The target is a bacterial tRNA (guanosine(18)-2'-O)-methyltransferase.

Target sequence: MRRFEHVRHKPPTELAQPRELVLVLAPMRSNVNLSRIVRLAGCAGITKIIQCGPGRVDREIARDAVEVVEIVQRRSLAPTLEHLATEGYQRVGLEQTTHSECLYTFPFVPKTALVIGSEREGLSQEELDRLDRVVEIPVYGRPYSYNVATATTMAVYEFCRQYPGS

Starting binder sequence: DDEEIREKIIEILEEMAEEAGEDPDLFREVVRIAEEEADNGDFYLRDLYNIVEYFADQGYGLQDFLDWYSDPEYDDDDDR

Computed backbone of the complex, before any changes:
């Protein structure tokens, strides 16, 4: 008879090759949300985050992810978005917009830059104008939007579902 | 609108300077930077607003903003 038992320090699921997915963060108001996204990245096998603005990662929240996720710090988002385009990334915003595509059916490409807006304002119109596509998470109730770290987690989960072994 | 957001940025910078008791020369320098970045800089205006609010929410002063703004570690130039 099968029995469910705790497994301590299980090795990570293997990836055949490193994920090309990069998270790109507009300036956040909260070190907590930033830190949760860093922890998420570590768990998901994401090795690079581009953080715009002055936020600081709280190691009590992010844990060992700070040791495996490279955090590239930038002042501003605009040059970062232009640079990513020249490197061949598809720049995908996570936002509620006209012409957005539903996360449930959105076909990620492997070389994706997932662009995350601030907690209160999300992505500005100027930022949206620089994106290749926008993915939206359906909201079925209230409040009308998910917390930014929660939304990022769902989008990263869907990316990993599409690319479970790379 | 942009004009309203710009005014709010200046108000927050002013409050930060008052709470920290900072030098009027420092306040003028930081306001000049904020206005230049808002007009023709690399910052989207709402991102600049969020950055200034971050410093205020953390209880930082204008010197902390200036130190961050001028820190080469955060340079937007890519040295791949």
């Amino acid at each position: 008879m099968r029995r469910f038992e705790h497994v301590r320090h299980k090795p990570p699921t293997e990836l055949a090759q490193p994920r090309e997915l990069v998270l790109v963060l507009a300036p956040m108001r909260s070190n907590v949300n930033l830190s949760r996204i860093v922890r998420l990245a570590g768990c998901a096998g994401i090795t690079k985050i581009i953080q715009c603005g002055p936020g600081r990662v709280d190691r009590e929240i992010a844990r060992d992810a700070v040791e495996v996720v490279e955090i590239v710090q930038r002042r501003s988002l605009a040059p970062t978005l232009e640079h990513l385009a020249t490197e061949g990334y598809q720049r995908v915003g996570l936002e509620q917009t006209t012409h957005s595509e539903c996360l449930y059916t959105f076909p990620f490409v492997p070389k994706t830059a997932l662009v995350i807006g601030s907690e209160r304002e999300g992505l500005s119109q100027e930022e949206l104008d620089r994106l290749d596509r926008v993915v939206e998470i359906p909201v079925y109730g209230r409040p009308y939007s998910y917390n930014v770290a929660t939304a990022t987690t769902m989008a990263v989960y869907e990316f990993c579902r599409q690319y479970p072994g790379s | 609108d942009d004009e309203e957001i710009r005014e709010k940025i200046i108000e927050i910078l002013e409050e930060m300077a008052e709470e920290a008791g900072e030098d009027p020369d420092l306040f003028r320098e930081v306001v000049r930077i904020a206005e230049e970045e808002a007009d023709n800089g690399d910052f989207y205006l709402r991102d600049l607003y969020n950055i200034v609010e971050y410093f205020a929410d953390q209880g930082y002063g204008l010197q902390d903003f200036l130190d961050w703004y001028s820190d080469p570690e955060y340079d937007d130039d890519d040295d791949r």

All structures and outcomes here are computed predictions, and no affinity has been measured.

Round 1 applies D42L + F43T + W68M to the starting binder, the initial parent sequence. Binder D42 rests on target P79, F43 on target R75 and S76, and W68 on target G53, P54 and R75. The modelled interface deteriorates sharply, and the binder cannot be placed reliably. Losing two aromatic rings may cost too much buried surface, although the three mutations cannot be judged separately.

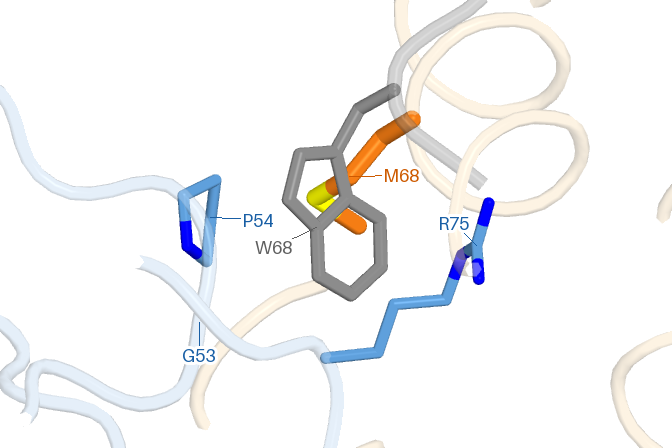
W68M laid onto the parent's pose near target G53, P54 and R75, with the old side chain gray, the new one orange and target residues blue. Dashes in these pictures mark polar contacts in a single prediction; only those that persist from model to model count as bonds in the text.

Round 2 tries Y44L + Q58R. Binder Y44 lies against target L77, A78, E126 and E127, while Q58 only grazes target N31. The modelled interface deteriorates, leaving the pose uncertain. Leucine may be a poor partner for the polar part of this patch, or the new arginine may be responsible.

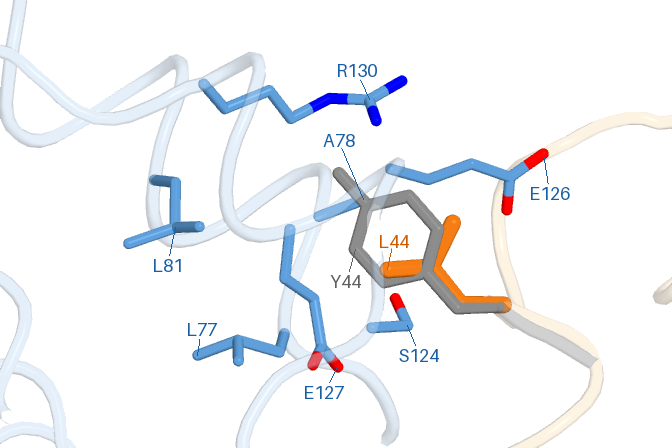
Y44L near target L77, A78, E126 and E127.

Round 3 combines W68F + D78E. Binder W68 covers target G53, P54 and R75, whereas D78 has no lasting contact. A large deterioration of the modelled interface follows, with no dependable pose. The smaller ring at 68 is the likelier cause, since the other mutation merely lengthens an unengaged acid.

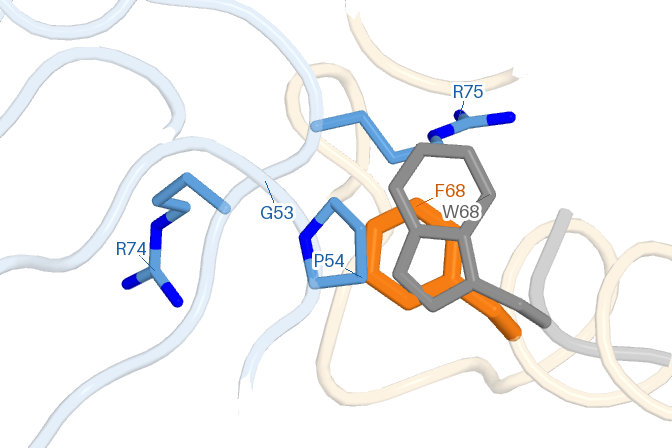
W68F with target G53, P54, R74 and R75.

Round 4 tests Y44Q + Y74K + D77K. Binder Y44 sits on the patch around target A78 and E127, Y74 packs along target Q73 to R75 and hydrogen-bonds to Q73, and D77 has no steady partner. The modelled interface holds about level, so the parent sequence stays. In a shifted pose, Q44 keeps E126 and E127, K74 just brushes Q73, K77 reaches target E70, and binder D75 loses its salt bridge to R75. Neither tyrosine seems indispensable, though gains may be masking losses.

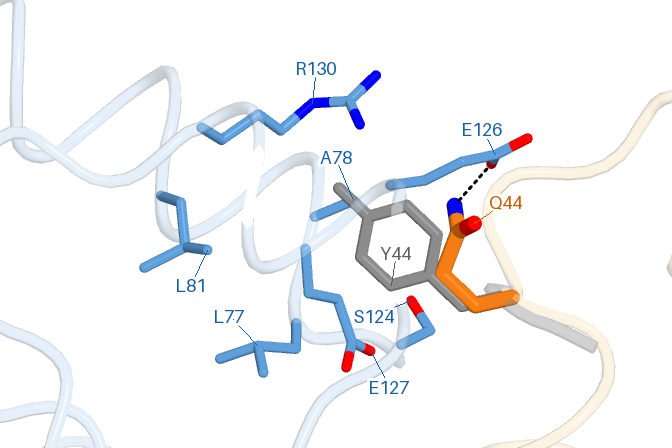
Y44Q near target L77, A78, E126 and E127.

In round 5 the mutations are D42E + F55Q. Binder D42 touches target P79, and F55, in helix 3, lies on target P54. The modelled interface deteriorates badly, and no trustworthy placement emerges. An aromatic ring suits the nonpolar face of a proline better than an amide does, so F55Q is a plausible cause, but it is not tested alone.

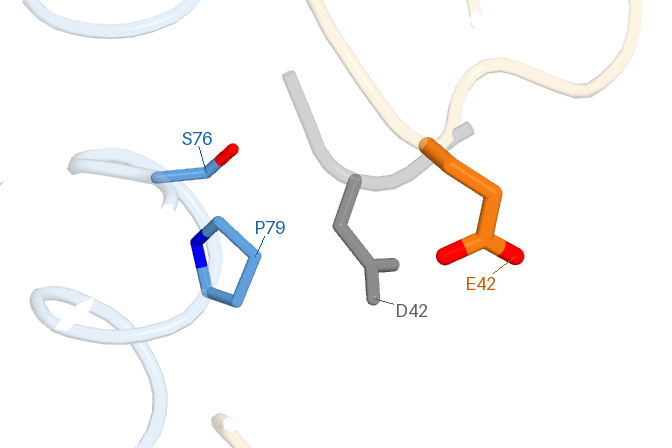
D42E beside target S76 and P79.

Round 6 makes W68F by itself, replacing the helix 4 tryptophan that spans target G53, P54 and R75. The modelled interface deteriorates steeply and the pose is unresolved. This mutation is therefore enough to account for round 3. With methionine also faring poorly in round 1, the site probably needs the broad indole ring, rather than just any hydrophobic or aromatic group.

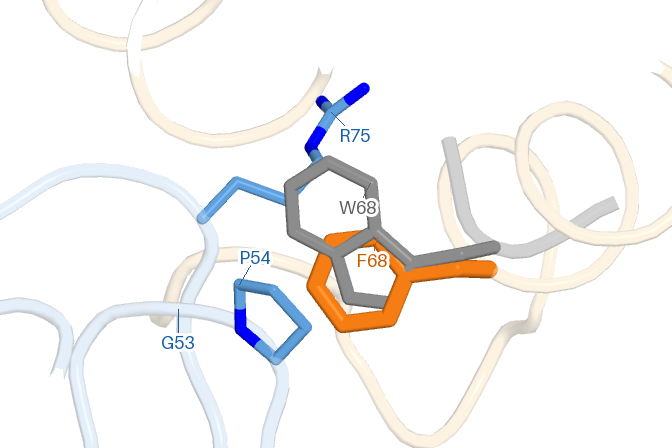
W68F with target G53, P54 and R75.

Round 7 pairs F55V + Y69F. Binder F55 contacts target P54, and Y69 takes part in a backbone hydrogen bond with target R75. The result is a severe deterioration of the modelled interface, without a credible pose. Valine may be too short to reach P54, consistent with a need for the ring in round 5, but removing the Y69 hydroxyl could matter too.

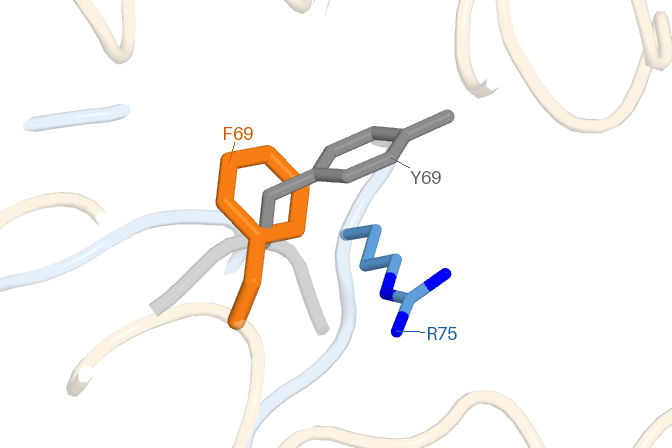
Y69F next to target R75.

Round 8 introduces Y69D + Y74W, changing the binder tyrosine hydrogen-bonded to target R75 and the one lying along target Q73 to R75. The modelled interface deteriorates greatly, and the binder finds no settled position. Both replacements at 69 lack the phenol group, which may be needed there. A bulky tryptophan crowding the target strand is another possibility.

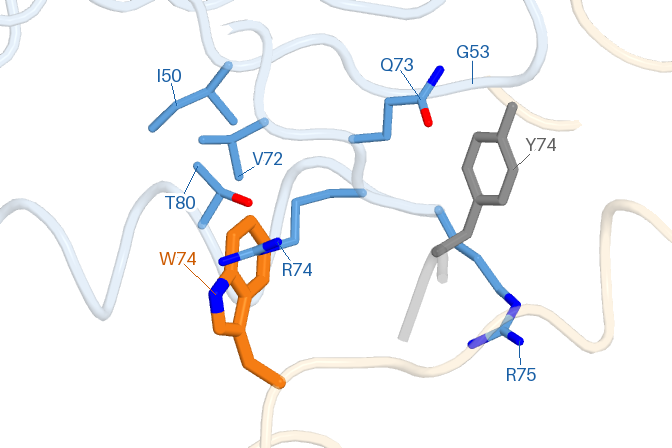
Y74W laid onto the parent's pose, near target Q73, R74, R75 and T80.

Round 9 makes the single mutation D79L in the binder's acidic tail, where D79 has no regular contact with the target. The modelled interface improves, and the variant becomes the parent sequence. L79 packs against target R74 and H83, while binder D75 gives up its salt bridge to R75. Leucine probably anchors the tail by covering the arginine's aliphatic stem and the histidine ring.

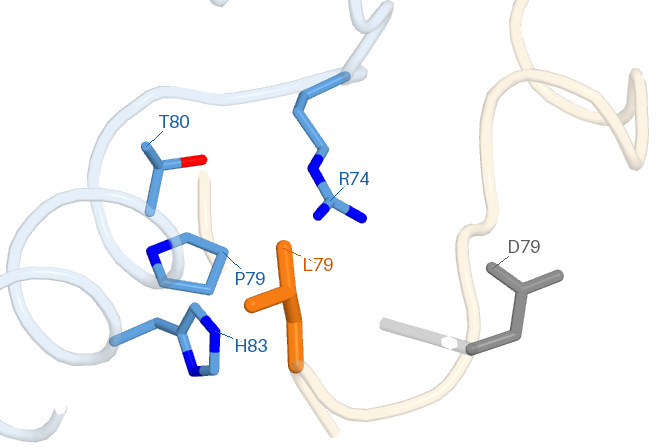
D79L with target R74, P79, T80 and H83, the old binder laid onto the new pose.

Round 10 brings in N50T + E73K. Binder N50, in helix 3, packs on target R29 and hydrogen-bonds to R29, S118 and E121, while loop residue E73 skims target Q73. The modelled interface improves, and both mutations are carried forward. T50 trades those hydrogen bonds for packing on target P27, M28 and R29, and K73 remains marginal. Elsewhere, binder Y44 meets target R130 and the D75 salt bridge returns. Threonine's methyl group may fit this loop better, though the charge reversal could also contribute.

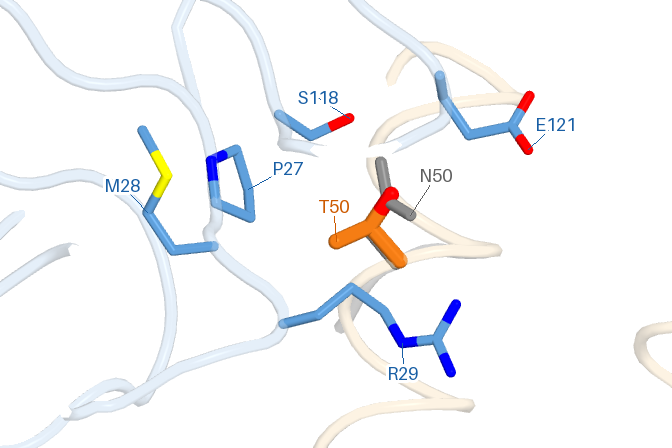
N50T among target P27, M28, R29, S118 and E121.

Round 11 tests D71W + P72Q in the loop after helix 4. Binder D71 has a backbone hydrogen bond with target R75, which P72 only brushes. The modelled interface deteriorates heavily, and no reliable pose remains. Aspartate and proline often shape turns, so replacing them may disturb the loop's approach to R75.

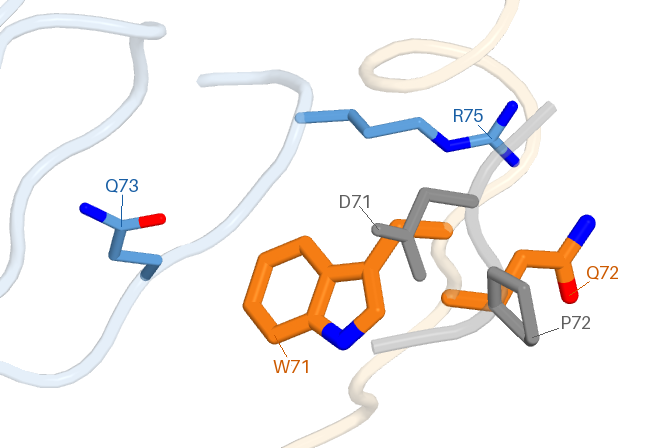
D71W + P72Q near target Q73 and R75.

Round 12 applies D25E + F43I. Binder D25, in helix 2, makes no steady contact, and F43 lies on target R75 and S76. An improvement in the modelled interface brings both into the parent sequence. E25 is still unengaged, I43 touches only S76, and Y44 stops packing on R130. These contacts do not explain the gain, though glutamate's greater helix propensity might help.

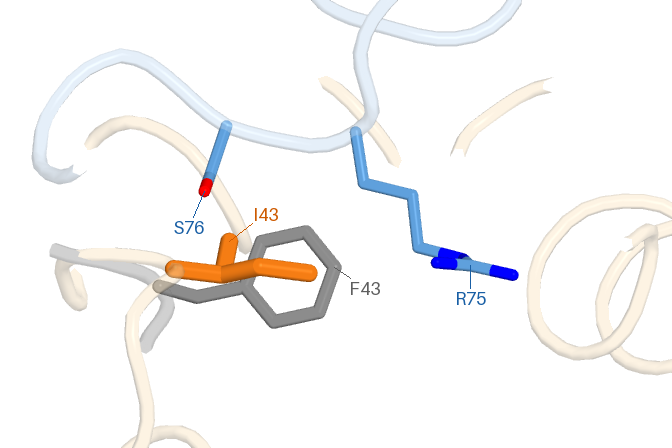
F43I beside target R75 and S76.

Round 13 combines Y44R + Y60I. Binder Y44 now packs on target A78, E126 and E127 and hydrogen-bonds to R130, while Y60 grazes target R56. The modelled interface deteriorates sharply, with the placement left in doubt. Arginine might seem suited to the nearby glutamates, but it could also repel R130. An effect of isoleucine on the binder's own loop cannot be excluded.

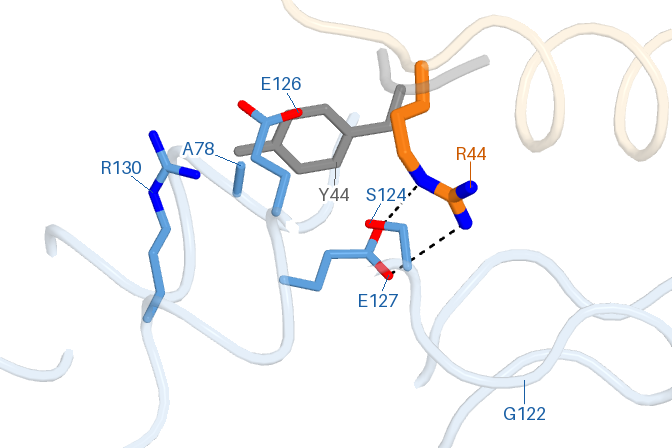
Y44R near target A78, E126, E127 and R130.

Round 14 tries D42Y + Y60L + D75N. Binder D42 has a backbone hydrogen bond with target S76 and rests on P79, Y60 is at the edge of target R56, and D75 forms a salt bridge with target R75. The modelled interface improves, so all three are kept. Y42 lightly touches target S76 to P79, L60 has no lasting contact, and N75 makes a backbone hydrogen bond with target R74.

Binder K73 also settles on Q73, and Y74 exchanges its packing on R75 for a backbone-to-backbone hydrogen bond there, plus a hydrogen bond to Q73. Better alignment of the tail with the target strand may underlie the gain, but no single mutation can be credited.

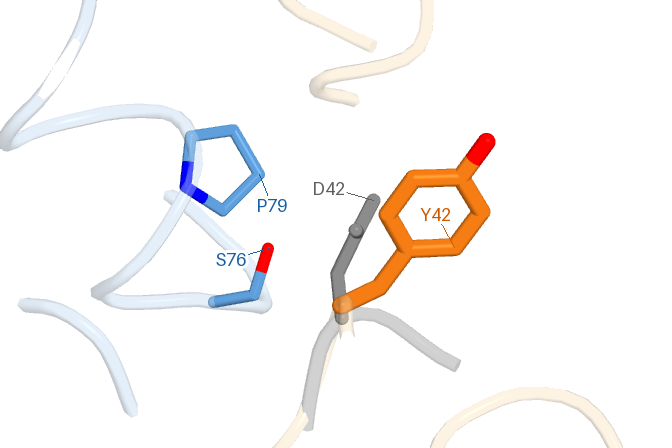
D42Y beside target S76 and P79.

Round 15 makes Y44E alone, replacing the binder tyrosine that contacts target A78, E126, E127 and R130. The modelled interface improves, and E44 joins the parent sequence. It packs on target S124, E126 and E127, despite sharing a charge with nearby E126. Binder I43 reaches R75, while N75 and D78 lose their bonds to R74. The contacts give no clear explanation. Glutamine was tolerated here and the leucine and arginine variants were not, so a medium-sized polar side chain without positive charge may fit best.

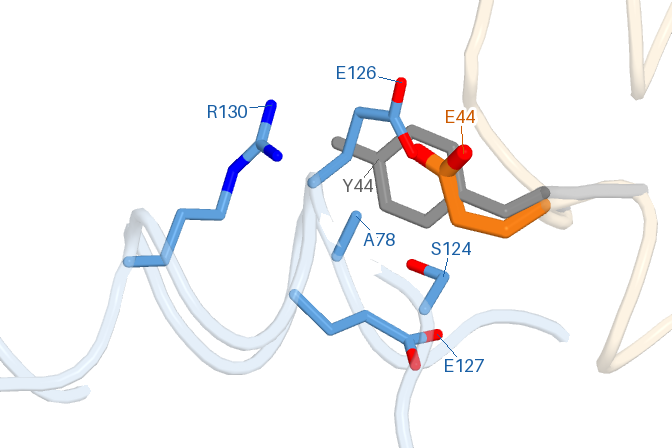
Y44E with target A78, S124, E126, E127 and R130.

Round 16 tests R80E at the binder's C-terminus. R80 hydrogen-bonds to target S76 and packs on P79, although it sits near the like charge of target R75. The modelled interface deteriorates strongly. E80 holds no steady contact, and new packing by binder Y54 on R29 and Y74 on R75 does not compensate. Arginine's reach and hydrogen bonding apparently outweigh the repulsion.

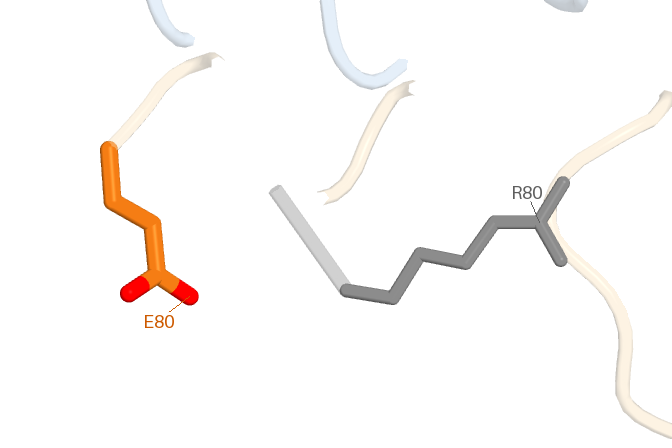
R80E, with the old binder laid onto the new pose and no target residue close enough to draw.

The best design is the round 15 variant, carrying D25E + D42Y + F43I + Y44E + N50T + Y60L + E73K + D75N + D79L. Its modelled interface is confidently placed and greatly improved over the start.

Final binder sequence: DDEEIREKIIEILEEMAEEAGEDPELFREVVRIAEEEADNGYIELRDLYTIVEYFADQGLGLQDFLDWYSDPKYNDDDLR

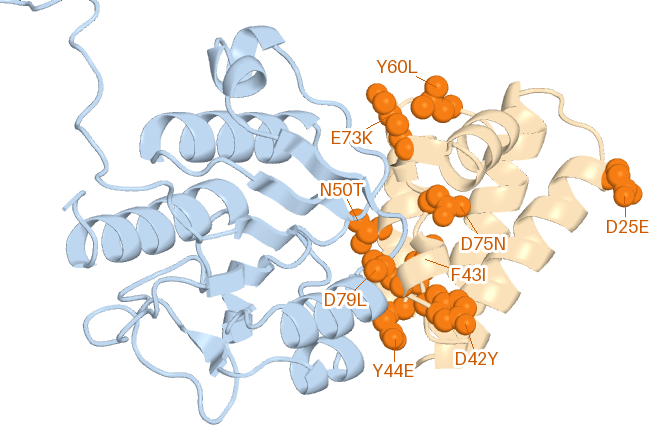
The final complex, with the target pale blue, the binder pale orange and side chains that differ from the start as orange spheres.

The predictions favor a binder that covers target G53 and P54 with aromatic rings. Binder W68 has the clearest support, and F55 is probably worth keeping. Along helix 3, T50 and I51 provide compact packing on target P27, E53 and D57 form salt bridges with R29, and Y54 hydrogen-bonds to N31. Of these helix 3 residues, only position 50 was varied.

Around target Q73 to S76, the models favor hydrogen bonds from binder Y69, Y74 and D76, with acidic D76 and D77 facing R75. The tail does best with hydrophobic leucine at 79, against target R74 and H83, and arginine at 80, against S76 and P79. At 44, glutamate is preferred, with isoleucine accepted beside it at 43.

The predictions argue most directly against shrinking W68 or making position 80 acidic. Replacing F55, Y69 or the D71 and P72 pair, or putting leucine or arginine at 44, also looks risky, although that evidence comes from combined mutations. Charge matching alone is a poor guide, since both E44 and R80 are favored beside target residues of their own charge.